# A nanobody against a Kocuria aldo/keto reductase

Our target is an aldo/keto reductase from Kocuria, possibly just one domain of it.

Target sequence: MREAAPAERAGTARIGGRALARTGYGLGNLARAASSGAEGFAAGMRLLRQARELGVAFYDTAQYYGAGVANRLLAQAFRDPQDDVFYASKVGAKPLPDGPVPMTAAQRPQELWKAVHENLRALGTDHLDLVYL

Starting nanobody: QVQLQESGGGLVQAGSSLRLACAATGSITSGNPLGWYRQAPGKQRGMVAIIFSPDDTEYADSVKGRFTISRDNAKNTVYLQMNSLKPEDTATYYCHALALDPYGGGYRAYAYWGQGTQVTVSS

Backbone model:
């Protein structure tokens, strides 16, 4: 576990050092634009590389953004481990918590583990923050 | 604090069988998914099989019907039974585990890897 990487960004992000680093880079709109074809995909990769050059290291994605295009963009733009990026993705597509969300291991962990599995594979990374929708 | 120790690799002829084993220690328990990935020279590491629960497994299409993943929770060990091996199955096979730690309002997820065991299938 690399606790230092989130702590490093947390410090920079919390002091608002650079707005791009603190707020992160959301992939929703970019994925939509990139889904229009190979030219849109290439433009998306260029924008991601430009964001990294400006100091953005945190990228907020979801597996469903552009039917997987967001995660593919990130994986291709940041193939080099020295890019030193980290990702947050999303789980829990649409349950309203109905009081006690079934918190039993048998009813919920399988969907969570499948989301973990699929996101780590698509992003090509060994660690990932997950937030509930 | 997580260790994954593979065994059972080797050199075999096409059509043969092998059984890989991976003992998991540290913070990996029966609730953590375990699996196998493989990497041939010049290729990216790719998923072979993963077991989420006794009745919930996933396989790569190229191995369905030939490979079977199973788990012994008392030994905290995952197995890959590989039947009808082909030269295309030649690769380093890596044990794989997923873990989650609570963090903020969500989780931090991790992938762990073993050191790998070589499987070579000759014609």
């Amino acid at each position: 576990m690399r606790e230092a990487a989130p702590a490093e960004r947390a410090g920079t992000a919390r002091i608002g050092g650079r707005a791009l680093a603190r707020t992160g880079y959301g992939l929703g709109n970019l994925a939509r634009a990139a889904s229009s074809g190979a030219e849109g995909f290439a433009a998306g990769m260029r924008l991601l590389r430009q964001a990294r050059e400006l100091g953005v290291a945190f990228y907020d994605t979801a597996q469903y953004y552009g039917a997987g295009v967001a995660n593919r963009l990130l994986a291709q733009a940041f193939r080099d481990p020295q890019d030193d990026v980290f990702y947050a993705s999303k789980v829990g597509a649409k349950p309203l918590p109905d009081g006690p969300v079934p918190m039993t291991a048998a009813q919920r962990p399988q969907e969570l583990w499948k989301a973990v599995h699929e996101n780590l594979r698509a992003l090509g990374t060994d660690h990932l923050d997950l937030v509930y929708l | 604090q997580v260790q994954l120790q593979e065994s059972g690799g080797g050199l075999v002829q096409a059509g043969s069988s092998l059984r890989l084993a991976c003992a998991a220690t540290g913070s990996i328990t029966s609730g953590n998914p375990l699996g196998w990935y493989r990497q041939a020279p010049g290729k990216q590491r790719g998923m072979v099989a993963i077991i989420f629960s006794p009745d919930d497994t996933e396989y790569a299409d190229s191995v369905k019907g030939r490979f079977t993943i199973s788990r012994d929770n008392a030994k905290n060990t995952v197995y890959l039974q590989m039947n009808s091996l082909k030269p295309e199955d030649t690769a380093t096979y890596y044990c794989h585990a997923l873990a989650l730690d609570p963090y903020g309002g969500g989780y931090r997820a991790y992938a762990y890897w073993g050191q790998g065991t070589q499987v070579t299938v000759s014609s």

We number sequentially along each chain, without an antibody numbering scheme. Every structure and every effect on binding here is a model's prediction rather than a measurement.

The nanobody starts against a helix and a strand of the target. Its Gly31, Pro33, Phe52, Leu98 and Leu100 gather around Trp113 on the target's helix, while its Asp56 and Glu58 form salt bridges with that helix's Lys114 and Arg121. CDR3 runs alongside the strand, making backbone hydrogen bonds to the target's Asp126, Leu128 and Leu130.

Mutations are always in the nanobody, and each design is compared with its parent, the best design so far.

## CDR3 against the helix

We begin with P33K, E58M, L100Y and Y110D, and predicted affinity falls sharply. In the parent, these positions supply packing on the target's Trp113, Val116 and His127, plus the salt bridge to Arg121. The model cannot place the variant reliably, so we cannot single out a cause.

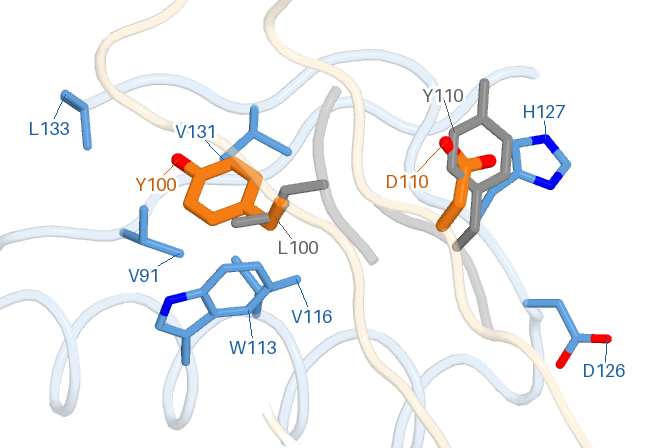
L100Y and Y110D near the target's Trp113, Val116 and His127, with old side chains gray, new ones orange and target residues blue. In every panel, a dashed line is a polar contact in that particular model; the description keeps to bonds found in a majority of the models.

In silico, E58D with L100M should raise affinity. The shorter Asp58 in CDR2 gives up the bridge to the target's Arg121. Met100 stays on the target's Trp113 but trades Leu112 and Val116 for Leu130. A flexible side chain may fit well between helix and strand, though neither mutation is tested alone. This becomes the parent.

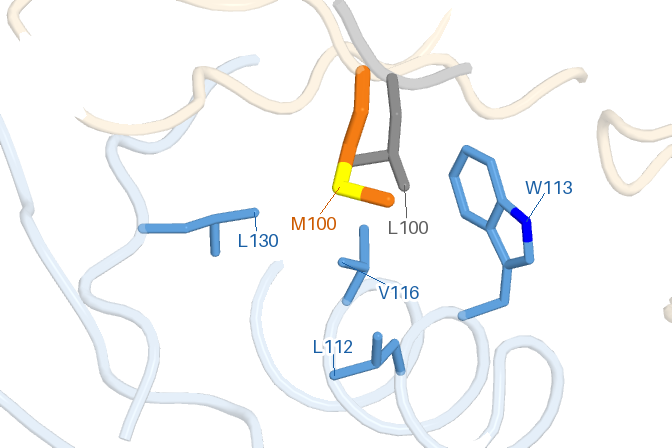
L100M among the target's Leu112, Trp113, Val116 and Leu130.

With M100W, predicted binding weakens. Tryptophan keeps the target's Trp113 but touches Val131 in place of Leu130. A broad, rigid ring probably fits this space less well than an aliphatic chain.

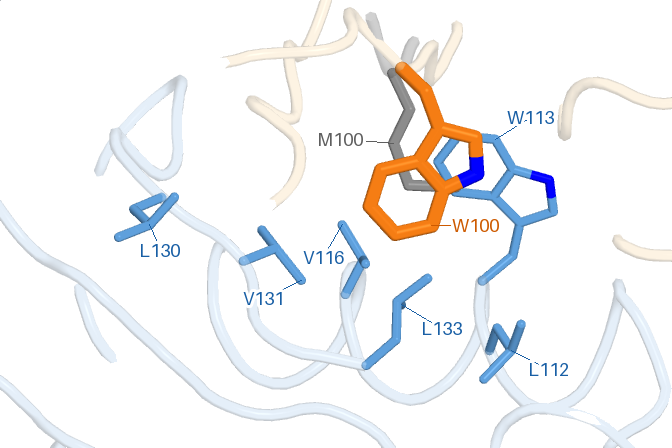
M100W near the target's Trp113, Leu130 and Val131.

Per the model, L98Y moves binding downward. Leu98 rests on the target's Trp113 and His117; tyrosine keeps both, reaches Leu120 and hydrogen-bonds to His117. Meanwhile, the nanobody's Tyr107 switches backbone partners from Leu130 to Val131, so the extra bulk may disturb the strand pairing.

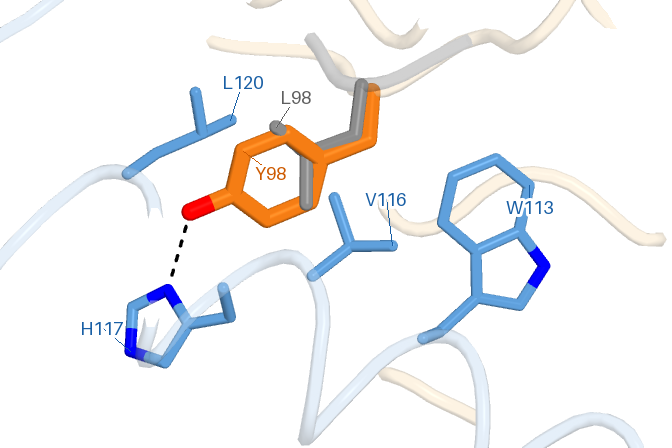
L98Y beside the target's Trp113, His117 and Leu120.

The design with L98I and A111L is a weaker predicted binder too. Ile98 keeps leucine's partners. Leu111 retains alanine's backbone bond to the target's Asp126 and adds packing on Leu120, but the nanobody's Ala109 leaves the target's Val116. Either branching or added size could be responsible.

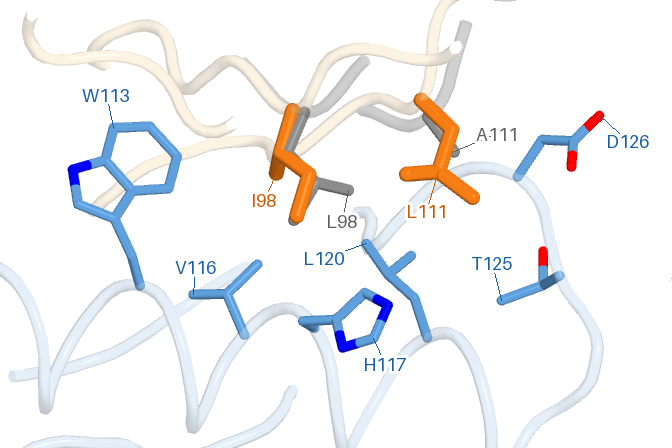
L98I and A111L near the target's Trp113, His117, Leu120 and Asp126.

## Around the target's Trp113

Now take F52W, L98H, Y103S and A111H, which together weaken predicted affinity. Trp52 covers the same helix residues as phenylalanine, His98 hydrogen-bonds to the target's His117, and His111 reaches Leu120. Position 103 remains peripheral. However, the nanobody loses packing on Arg121 and Val116, and its backbone bond again slips from Leu130 to Val131, suggesting a less comfortable fit overall.

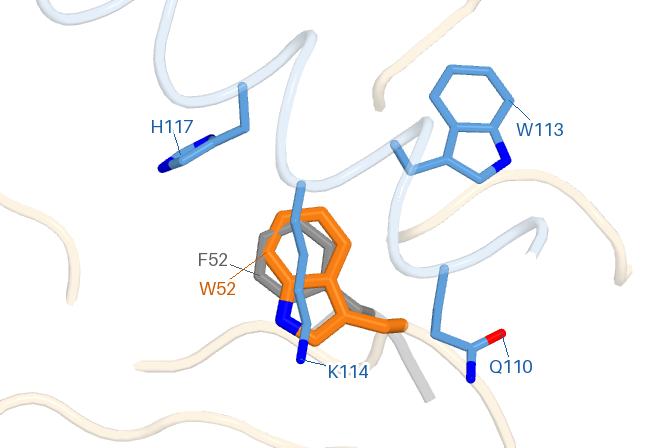
F52W against the target's Trp113, Lys114 and His117.

For G31E with N32V, in CDR1, predicted affinity drops steeply. Gly31's backbone hydrogen bond to the target's Trp113 disappears, and Val32 loses asparagine's faint contact there. Further away, the bridge to Asp129 and the bond to Leu130 also go. Glycine may permit a close approach that larger residues cannot, though the pair does not isolate that effect.

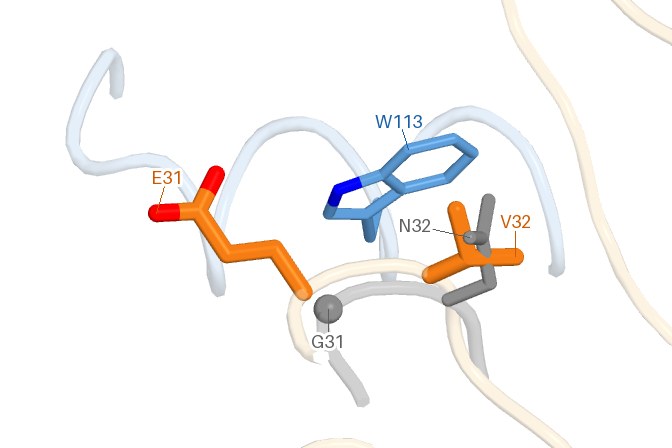
G31E and N32V beside the target's Trp113.

## The strand's charge and the helix face

In silico, R108M should lower affinity. This CDR3 arginine forms a salt bridge with the target's Asp129. Methionine packs against Phe86, Leu128 and Asp129, but that apparently cannot compensate for leaving the acid without its positive partner.

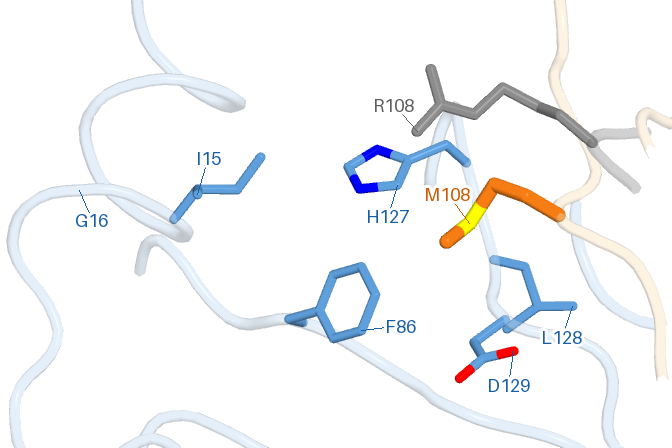
R108M near the target's Phe86, Leu128 and Asp129.

With N32Y, P33R, F52Y and R108K, predicted binding weakens greatly. The first three alter residues bordering the target's Trp113, and the fourth alters Asp129's partner. No dependable pose emerges, so we have no new contacts to interpret.

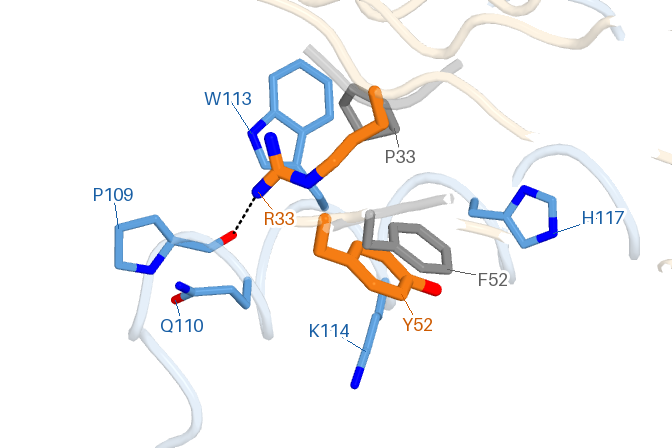
F52Y and P33R near the target's Trp113, Lys114 and His117.

Per the model, F52Q, S53L, Y103L and A111H send binding far downward. They remove the ring lying on the target's helix and the serine hydroxyl that can bond to its Gln110, while changing two CDR3 side chains. Again the placement is too uncertain to assign blame.

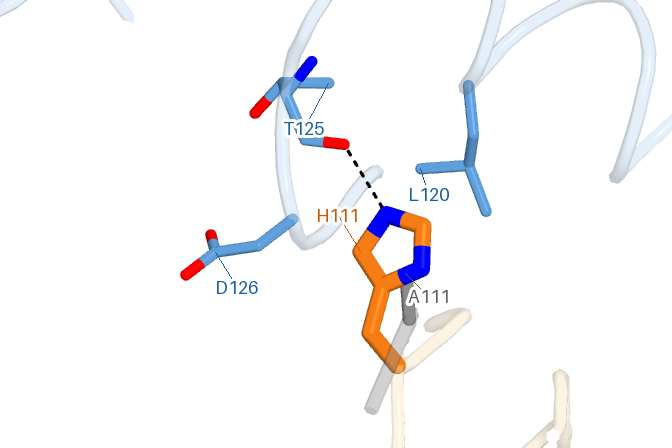
A111H near the target's Leu120 and Asp126.

On its own, D56G makes a weaker predicted binder. Glycine gains a backbone hydrogen bond to the target's Gln110 but loses the salt bridge to Lys114, and packing on Arg121 and Val116 fades. Leaving that lysine unpaired is a plausible cost, as is a looser CDR2.

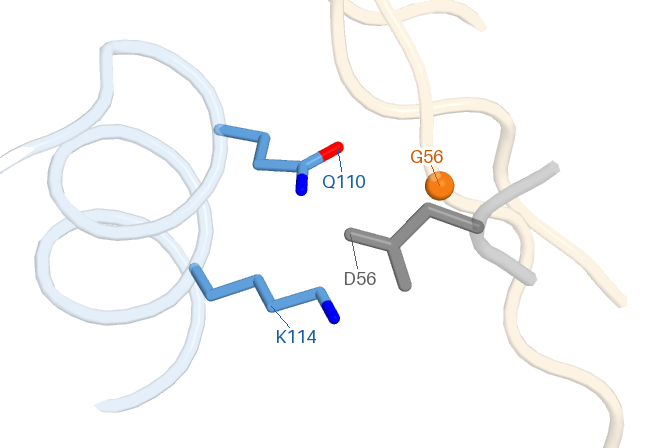
D56G beside the target's Gln110 and Lys114.

Next come G31A, P33I, A99L and Y103S, which severely weaken predicted affinity. Positions 31, 33 and 99 all lose touch with the target's Trp113, while Ser103 only grazes Asp129. The nanobody shifts, and its own framework Trp113 loses a hydrogen bond to the target's Asp126. Larger side chains may crowd the cradle around the target's tryptophan.

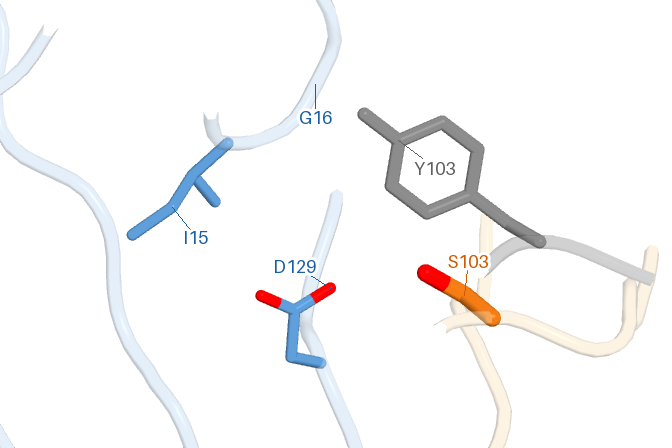
Y103S near the target's Ile15 and Asp129.

## Along the strand and across to CDR2

For the Y107R variant, predicted affinity rises. Arginine gives up tyrosine's packing on the target's Leu130 but keeps the backbone bond, and neighboring Gly106 gains a hydrogen bond to the target's Tyr132. No salt bridge appears for the arginine, so the benefit may come from how the loop settles. We carry Y107R forward.

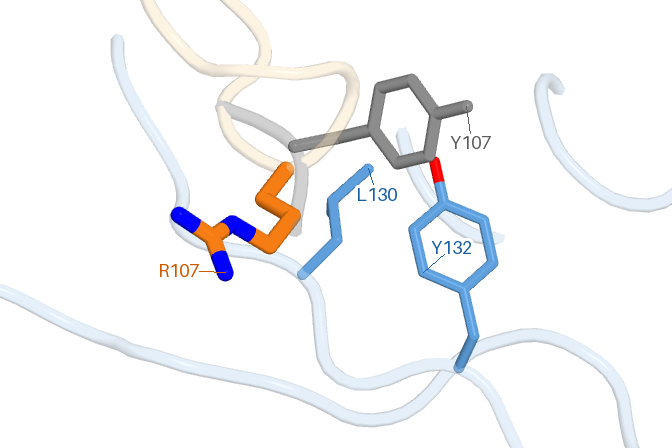
Y107R alongside the target's Leu130 and Tyr132.

In silico, A111Y should lower affinity considerably. Tyrosine keeps alanine's contacts with the target's Asp126, packs on Leu120 and hydrogen-bonds to His117. These contacts do not explain the loss. Still, leucine and histidine here also belong to designs that fare worse, suggesting that this position favors a small residue.

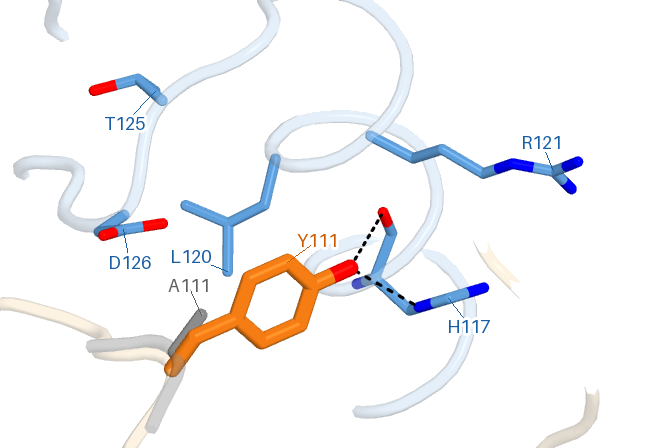
A111Y near the target's His117, Leu120 and Asp126.

With F52Y, D56A, A99G and M100L, predicted binding improves. Tyr52 keeps phenylalanine's helix contacts, adds the target's Gln110 and hydrogen-bonds to His117. Ala56 stays on Gln110 but surrenders the bridge to Lys114, which the nanobody's Asp58 now supplies, perhaps explaining why the acid is dispensable here. Gly99 still only brushes the target's Trp113. Leu100 stays on that ring and leaves Leu130, where the nanobody's Ala109 now packs. We keep all four, with the credit belonging to the combination.

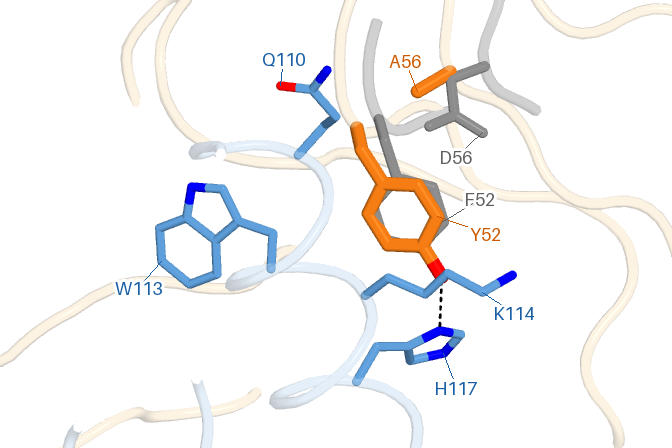
F52Y and D56A against the target's Gln110, Trp113, Lys114 and His117.

## What this target wants

That design is the best overall, with a confidently modelled interface and far better predicted binding than the start. It carries F52Y, D56A, E58D, A99G and Y107R, with position 100 back at leucine.

Final nanobody: QVQLQESGGGLVQAGSSLRLACAATGSITSGNPLGWYRQAPGKQRGMVAIIYSPDATDYADSVKGRFTISRDNAKNTVYLQMNSLKPEDTATYYCHALGLDPYGGGRRAYAYWGQGTQVTVSS

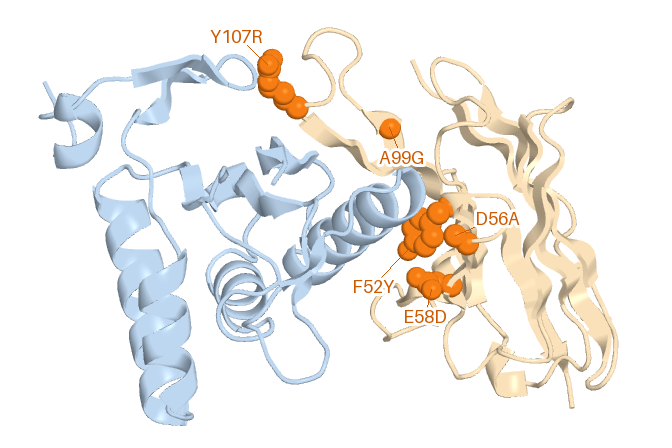
The final complex, with the target pale blue, the nanobody pale orange and side chains that differ from the start as orange spheres.

On the helix, the predictions favor a snug cradle for the target's Trp113: Gly31, Pro33, an aromatic ring at 52, leucine at 98, a small residue at 99, and leucine or methionine at 100. The target's Lys114 appears to want an acidic partner, from either 56 or 58.

Along the strand, they favor backbone pairing from the nanobody's 107, 109 and 111 to the target's Leu130, Leu128 and Asp126, with arginine at 107, alanine at 111, and Arg108 facing the target's Asp129.

They disfavor bulky rings at 98, 100 and 111, unpaired target charges and, less certainly, replacing Gly31 or Pro33. Extra contacts alone are a poor guide here: the favored designs preserve both the cradle and the strand pairing.